A nanobody against a Planctomycetota phosphoesterase

The starting design was a nanobody that lay across loops and short helices of its target, a phosphoesterase from a Planctomycetota bacterium, using all three CDRs and part of its framework. Every structure and outcome here was computed by a predictive model rather than measured.

Target: MPATMFAFISDIHSNTEALSTVLADIDARGADKIYCLGDVIGYGPEPRVTLKTIMERCEFSLLGNHEHGAMFYATDFNPKARAAIEWTKAQLNDASFPRDENFRLWNYISEMPETQTVGDIMLVHGSPKDPVRDYTLPGDVADPERMAERYKKMGACRICFVGHSHVPGVYEDGNGFQSPEQVNGQFQVGDKKTIVNIGSVGQPRDGDPRLSYVTYDAEASTVNFHRLDYDYRATMSKIRATELPDYLADRLAVGR

Starting design: QVQLVESGGGLVQPGGSLRLSCAASGIDFEYNVMGWYRQAPGKQRELVARSIPDERTEYADSVKGRFTISRDNDKSTVYLQMNSLKPEDTAVYYCNIDKGYGGPGGEPDSWGQGTQVTVSS

In silico complex, binder last:
């Protein structure tokens, strides 16, 4: 029996085509557990389907800023993003579906934890400093004290997986940021505290339209980055058929 | 290729105001994270403010409520309005593009040459 291989997915953003593709790849690899790091909903056209799929397929999902925005006031979002959140909420409250189904979806969101630890692994949506809202961006390495606070907040954990920025890569204490290409798709976790951004399944923002996710071999301490084509044109058509702004469709084709 | 030109620095008395500008060229400005960093003598460079497209702005705690970042996509320009300036705000201010966000990974960030802000009586 191989040791434990974890699959980490994040920032699904209501994208069924990407979610179906990533789950098929995870099944083919034989991952033991699937964890979602949040933002199951928001931006995309099928929040109900993606929530139900995550509820069925993942050990849990963390609370992302879009789930937080859907439950509370979306004060951190600009007006276009707020309109997208309000549209998403309307889908989850759609009275044409059974009331108990709508309740089950909201209950799942309300129970999403902000942080989780699995062995020596920390899981958060944003960063160790602020689990829901703080972005960990490649440019942050230009502010060493900002990065040091995040590493300190990892406590006893040596590795932390995050999402939120939709830009995959590795932040290793003392070694800055390396993209998945710079590590040739594989990173061996050493003795330095390490933050791994797993990128976005449903809305990549690093200039590559392919979905992004990560597998982790916990016994070998090896991170593998995966990029997969998916039918984003189908997703784009679904968005254009809604009241969601067209730019949310346009961006999928360019990964920005 | 990518060029960033800062302006608007200078000498100002405590309690005064300055507005920094950073004109960008050679990028798809709308999709990039634009930021202002500063570095005072003998200190490490620190983030002051940044604008994440279609998301929120972020500020260092030391400037929150006093500084405002904004962008004009039509002019490809990011601004930093600095009010209620204090001597500890004295630094070289740099405009920055986070190249890891919205573009291919592995490219170094783009930086301007910096503009000096001095707050002194």
């Amino acid at each position: 029996m191989p040791a434990t291989m974890f699959a980490f997915i994040s920032d699904i953003h209501s994208n069924t085509e990407a979610l179906s593709t990533v789950l098929a790849d995870i099944d083919a690899r034989g991952a033991d557990k699937i964890y979602c790091l949040g933002d199951v909903i928001g931006y995309g056209p099928e929040p109900r389907v993606t929530l139900k799929t995550i509820m069925e397929r993942c050990e849990f999902s963390l609370l992302g800023n879009h789930e937080h925005g859907a439950m509370f006031y979306a004060t951190d979002f600009n007006p276009k993003a707020r309109a997208a959140i309000e549209w998403t909420k309307a889908q989850l409250n759609d009275a044409s579906f059974p009331r108990d189904e709508n309740f089950r979806l909201w209950n799942y969101i309300s129970e999403m934890p902000e942080t989780q630890t699995v062995g020596d692994i920390m899981l958060v949506h944003g960063s160790p400093k602020d689990p829901v809202r703080d972005y960990t961006l490649p440019g942050d390495v230009a502010d060493p004290e900002r990065m040091a606070e995040r590493y300190k907040k990892m406590g006893a954990c040596r590795i932390c997986f995050v999402g939120h920025s939709h830009v995959p890569g590795v932040y290793e204490d003392g070694n800055g940021f390396q993209s998945p290409e710079q590590v040739n798709g594989q990173f061996q976790v050493g003795d330095k505290k390490t933050i791994v951004n797993i990128g976005s399944v449903g809305q990549p923002r690093d200039g590559d339209p392919r979905l992004s996710y990560v597998t982790y071999d916990a016994e070998a301490s090896t991170v593998n980055f995966h990029r997969l084509d998916y039918d984003y044109r189908a997703t784009m058509s679904k968005i254009r058929a809604t009241e969601l702004p067209d730019y949310l469709a346009d961006r999928l084709a360019v990964g920005r | 290729q990518v060029q960033l030109v800062e302006s608007g620095g200078g000498l100002v008395q405590p309690g005064g105001s300055l507005r920094l500008s950073c004109a960008a060229s050679g990028i798809d400005f709308e999709y990039n994270v634009m930021g202002w960093y500063r570095q005072a003598p003998g200190k490490q460079r620190e983030l002051v403010a940044r604008s994440i497209p279609d998301e929120r702005t972020e500020y260092a705690d030391s400037v929150k409520g006093r500084f405002t970042i904004s962008r004009d996509n039509d002019k490809s320009t990011v601004y930093l309005q600095m009010n209620s300036l204090k001597p500890e705000d004295t630094a070289v201010y740099y405009c920055n593009i986070d190249k890891g966000y919205g573009g291919p990974g592995g490219e170094p960030d783009s930086w301007g040459q910096g503009t000096q802000v001095t707050v002194s009586s």

Numbering runs sequentially along each chain, without an antibody scheme. The binder's Val33, Tyr37, Arg50, Asp98 and Trp111 gathered around the target stretch from Leu137 to Ala142. CDR2 also covered target Tyr135 and reached Arg205, while CDR1 met the target's last residue, Arg256.

1. The first step combined R50N and R56K in CDR2 with G102D in CDR3. Arg50 had formed a salt bridge with target Asp140, Arg56 another with Asp76, and the Gly102 backbone had hydrogen-bonded to target Arg205 and Arg256. By the model, the variant was far less likely to bind, and it was dropped. It could not be placed reliably on the target, so no contacts were available to explain the loss.

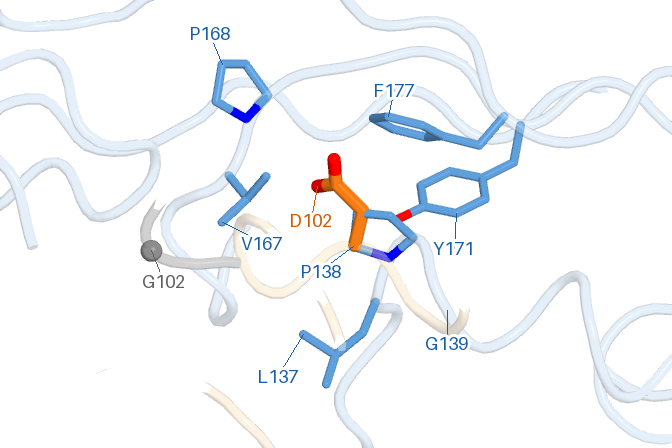
G102D, laid onto the earlier pose near target Leu137, Pro138 and Val167, with the old side chain gray, the new one orange and target residues blue. In every panel, a dashed line is a polar contact in that particular model; a bond that most other predictions lack is treated as absent in the text.

2. Y31D replaced a CDR1 ring that rested against target Arg256. The predicted chance of binding hardly moved, so Tyr31 stayed. The aspartate found no lasting partner despite the nearby positive charge, and binder Asp28 lost its salt bridge to Arg256. The ring appeared dispensable.

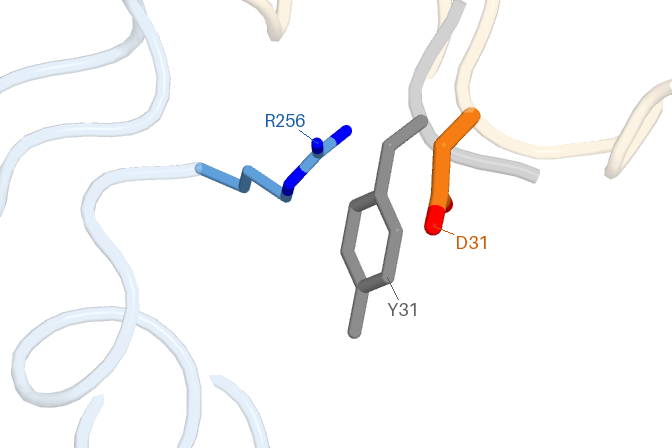
Y31D beside target Arg256.

3. Next came V33F, I52Y and G105T. Val33 and Ile52 had both leaned on target Leu137, Ile52 also on Tyr135, while Gly105 grazed target Ser179 and Asp206. The model judged this design less likely to bind, and the baseline stood. Both new rings reached Tyr135, but the nanobody shifted and CDR1 let go of target Arg256. The extra bulk may have crowded a snug patch, though no edit was tested separately.

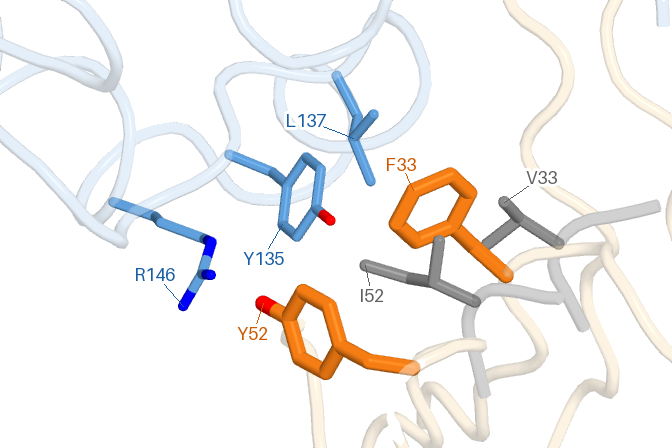
V33F and I52Y with target Tyr135, Leu137 and Arg146.

4. R56F removed the CDR2 arginine that paired with target Asp76 and bonded to the backbone of target Arg133, close to that residue's positive charge. Binding was about as likely as before, by the model, and the edit was set aside. Phenylalanine lay against target Asp76 and Tyr135, perhaps an even trade of polar contacts for packing.

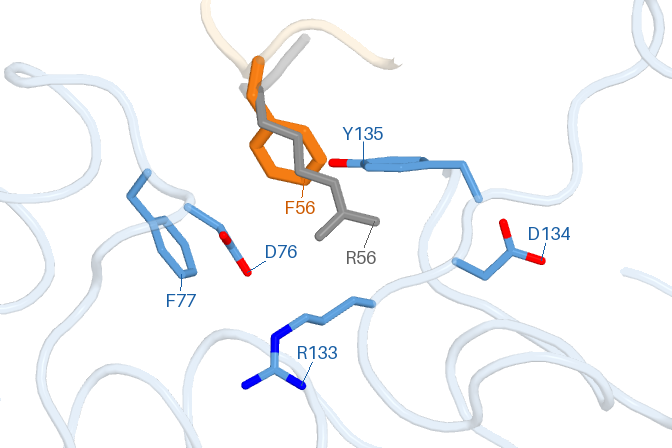
R56F among target Asp76, Arg133 and Tyr135.

5. R56S replaced the same arginine, again giving up its bonds to target Asp76 and Arg133. This design was more likely to bind, by the model, and became the baseline. Serine only brushed target Asp76 and Tyr135. Relief of repulsion from Arg133 could not be the whole story, since phenylalanine had also removed the charge; the position seemed to prefer a small or polar neutral residue.

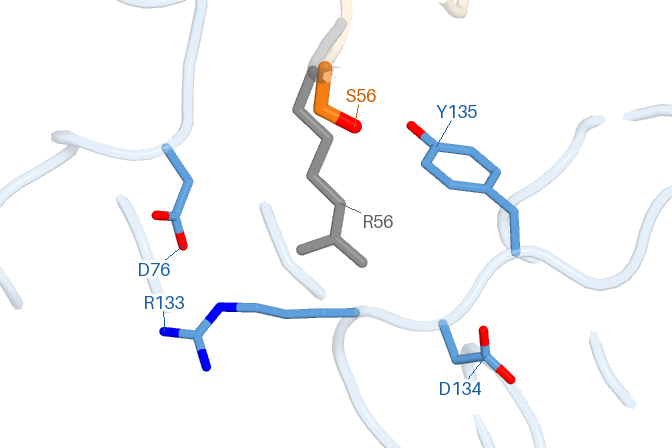
R56S among target Asp76, Arg133 and Tyr135.

6. D109N changed a CDR3 aspartate that had only skimmed target Gly139. The model found binding more likely, and the edit joined the baseline. Asn109 settled against Gly139 and hydrogen-bonded to its backbone, binder Pro108 met target Pro138, and binder Tyr101 moved toward target Phe177 and Ser179. An amide can donate a hydrogen bond to a backbone carbonyl where a carboxylate cannot, which plausibly explained the gain.

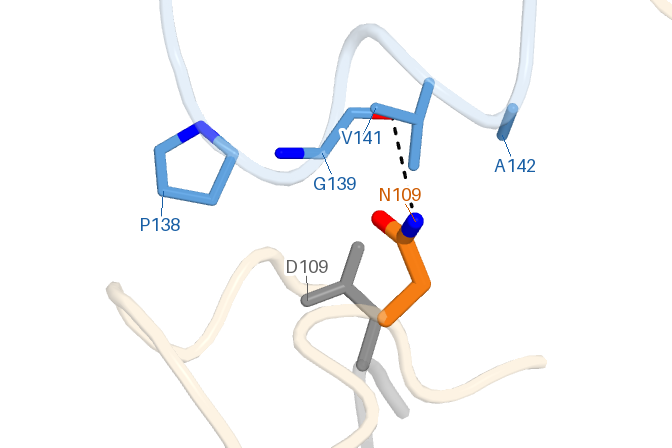
D109N beside target Pro138, Gly139 and Ala142.

7. P108L altered the neighboring proline, which now sat on target Pro138 and Gly139. It left the modelled likelihood of binding level and was not kept at this step. Leucine touched target Pro138 and Phe177, but binder Tyr101 left Phe177, so one hydrophobic contact may simply have replaced another.

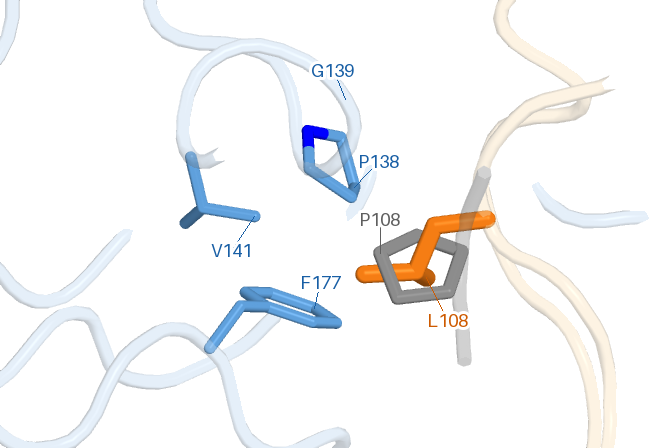
P108L with target Pro138, Gly139 and Phe177.

8. D54H, E58Q and Y101F came together. The Asp54 backbone had bonded to target Asn78, Glu58 had paired with target Arg146, and Tyr101 had rested on target Phe177 and Ser179. By the model, binding was neither more nor less likely, and the baseline held. His54 kept the backbone bond, Gln58 exchanged the salt bridge for contact with target Tyr135, and Phe101 lay against target Ser179, Pro180 and Asp206. These positions may have been tolerant, or the effects may have cancelled.

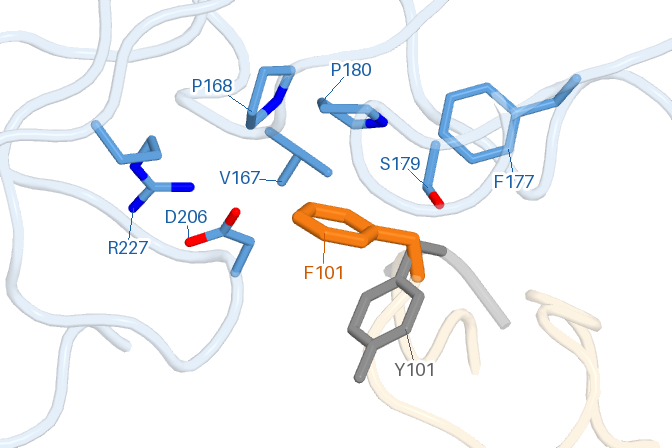
Y101F near target Phe177, Ser179, Pro180 and Asp206.

9. E55R reversed the charge of a CDR2 glutamate that hydrogen-bonded to target Tyr43 and Tyr135 and formed a salt bridge with Arg205. The variant came out less likely to bind in the model and was discarded. Arg55 still bonded to Tyr135, but lost Tyr43 and put its positive charge beside Arg205. Turning attraction into repulsion was the probable cost.

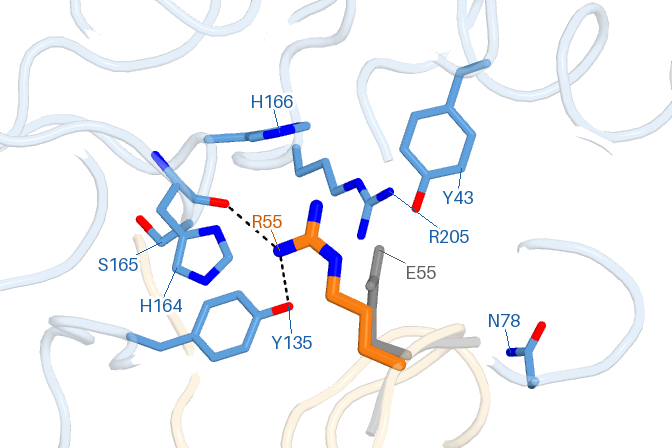
E55R among target Tyr43, Tyr135 and Arg205.

10. N32D changed a CDR1 asparagine in glancing contact with target Arg256. The model saw essentially the same chance of binding, so the baseline remained. Both Asp32 and binder Asp28 formed salt bridges with Arg256, while binder Arg50 lost its bond to the target Tyr135 backbone. Salt bridges at a chain end often add little because water competes for the charges, which may have applied here.

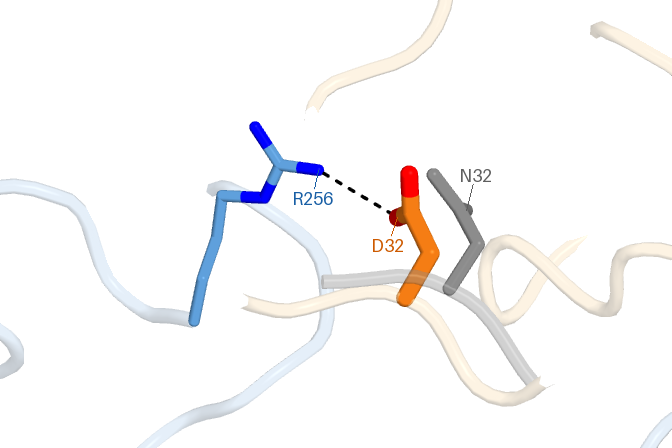
N32D beside target Arg256.

11. This step joined N32D and P108L with P104R. Asn32 had grazed target Arg256, Pro108 had sat on target Pro138 and Gly139, and Pro104 in CDR3 had no stable partner. The combination was more likely to bind, by the model, and all three edits entered the baseline. Asp32 paired with Arg256 and Leu108 reached target Phe177, as each had alone without benefit. Arg104 merely brought a like charge near Arg256, so the contacts did not explain the gain. Removing two prolines may have let CDR3 settle differently, but P104R was never tested alone.

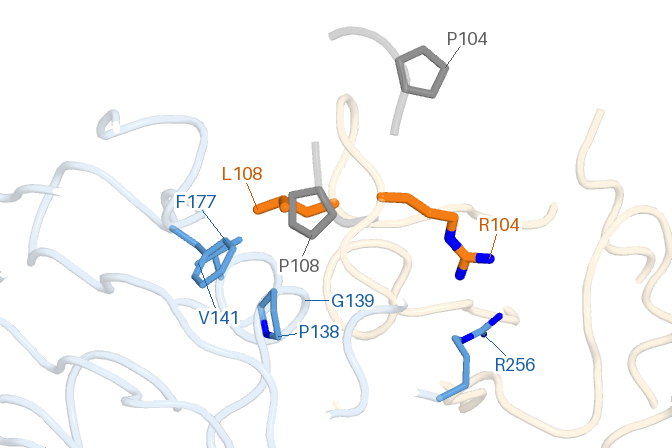
P108L and P104R with target Pro138, Phe177 and Arg256.

12. E55S shortened the glutamate that engaged target Tyr43, Tyr135 and Arg205. The predicted odds of binding stayed much the same, and Glu55 was retained. Serine kept only a contact with Tyr135, but binder Asp54 moved against Tyr43 and took over the salt bridge to Arg205. Together with step 9, this suggested that the site welcomed an acid from either position.

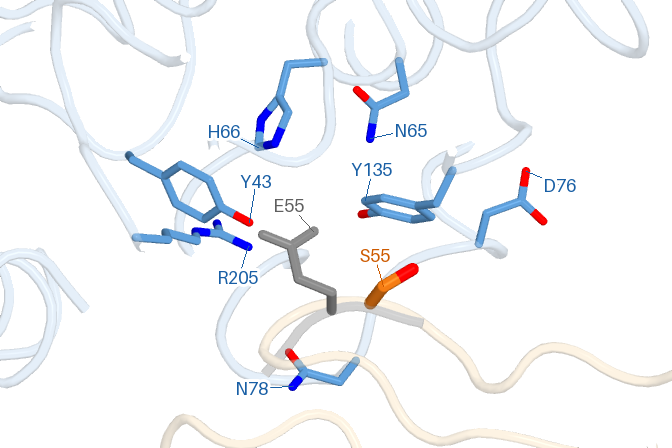
E55S among target Tyr43, Tyr135 and Arg205.

13. R50F, G102F and L108V followed. Arg50 had held target Asp140, Leu137 and the Tyr135 backbone, Gly102 had lain lightly along target Arg205 to Gly207, and Leu108 had spanned target Pro138 and Phe177. Binding became far less likely, by the model, and none was kept. Phe50 covered Tyr135 and Leu137 without the polar bonds, Phe102 found no steady partner, and Val108 fell short of Phe177. Positions 50 and 102 had also changed in step 1, which cast suspicion on both without separating them.

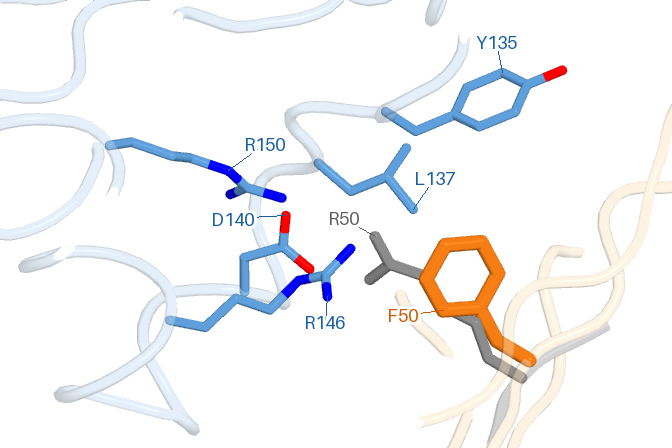
R50F with target Tyr135, Leu137, Asp140 and Arg146.

14. Y31F was combined with G100I and G102R. Tyr31 had rested on target Arg256, Gly100 had brushed target Pro138 and Val167, and Gly102 had skirted the target's Arg205 loop. The model rated this variant far less likely to bind, leaving the baseline in place. Ile100 met Val167, but Phe31 and Arg102 made only faint contact, and binder Asp98 lost its packing against target Pro138 and Gly139. Since position 31 had tolerated a more drastic edit, the glycines were the likelier cause, perhaps because CDR3 needed their small size or backbone freedom.

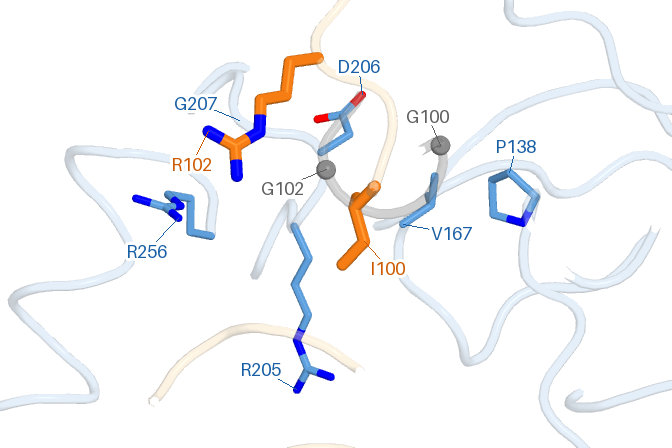
G100I and G102R near target Pro138, Val167, Arg205 and Asp206.

The best design was the baseline from step 11, carrying N32D, R56S, P104R, P108L and D109N. By the model, it was far more likely to bind than the start, and its interface was predicted with confidence.

Final design: QVQLVESGGGLVQPGGSLRLSCAASGIDFEYDVMGWYRQAPGKQRELVARSIPDESTEYADSVKGRFTISRDNDKSTVYLQMNSLKPEDTAVYYCNIDKGYGGRGGELNSWGQGTQVTVSS

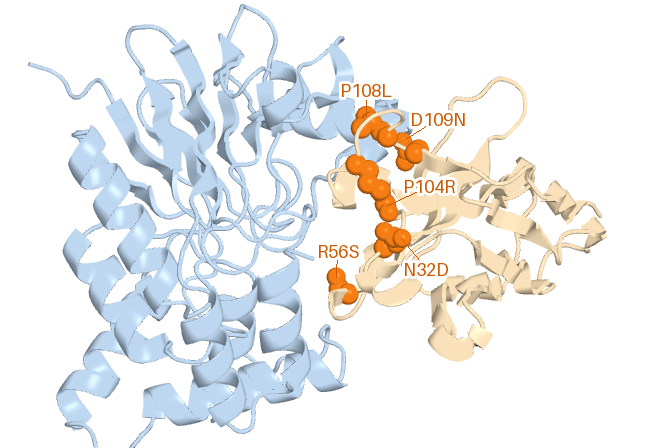
The final complex, with the target pale blue, the binder pale orange and the side chains that differ from the start as orange spheres.

The predictions favored a binder that gripped the target from Tyr135 to Ala142, with aliphatic side chains at binder positions 33 and 52, Arg50 paired with target Asp140, and Tyr37, Asp98 and Asn109 bonding to the target Gly139 backbone. The clearest single preferences were a small neutral residue at 56 and an amide at 109. The model also favored an acid at 54 or 55 facing target Arg205, while Asp32, Arg104 and Leu108 showed a benefit only as a set. It disfavored a positive charge at 55 and, on the evidence of combined edits alone, aromatic rings at 33 and 52, replacing Arg50, and adding side chains at Gly100 or especially Gly102.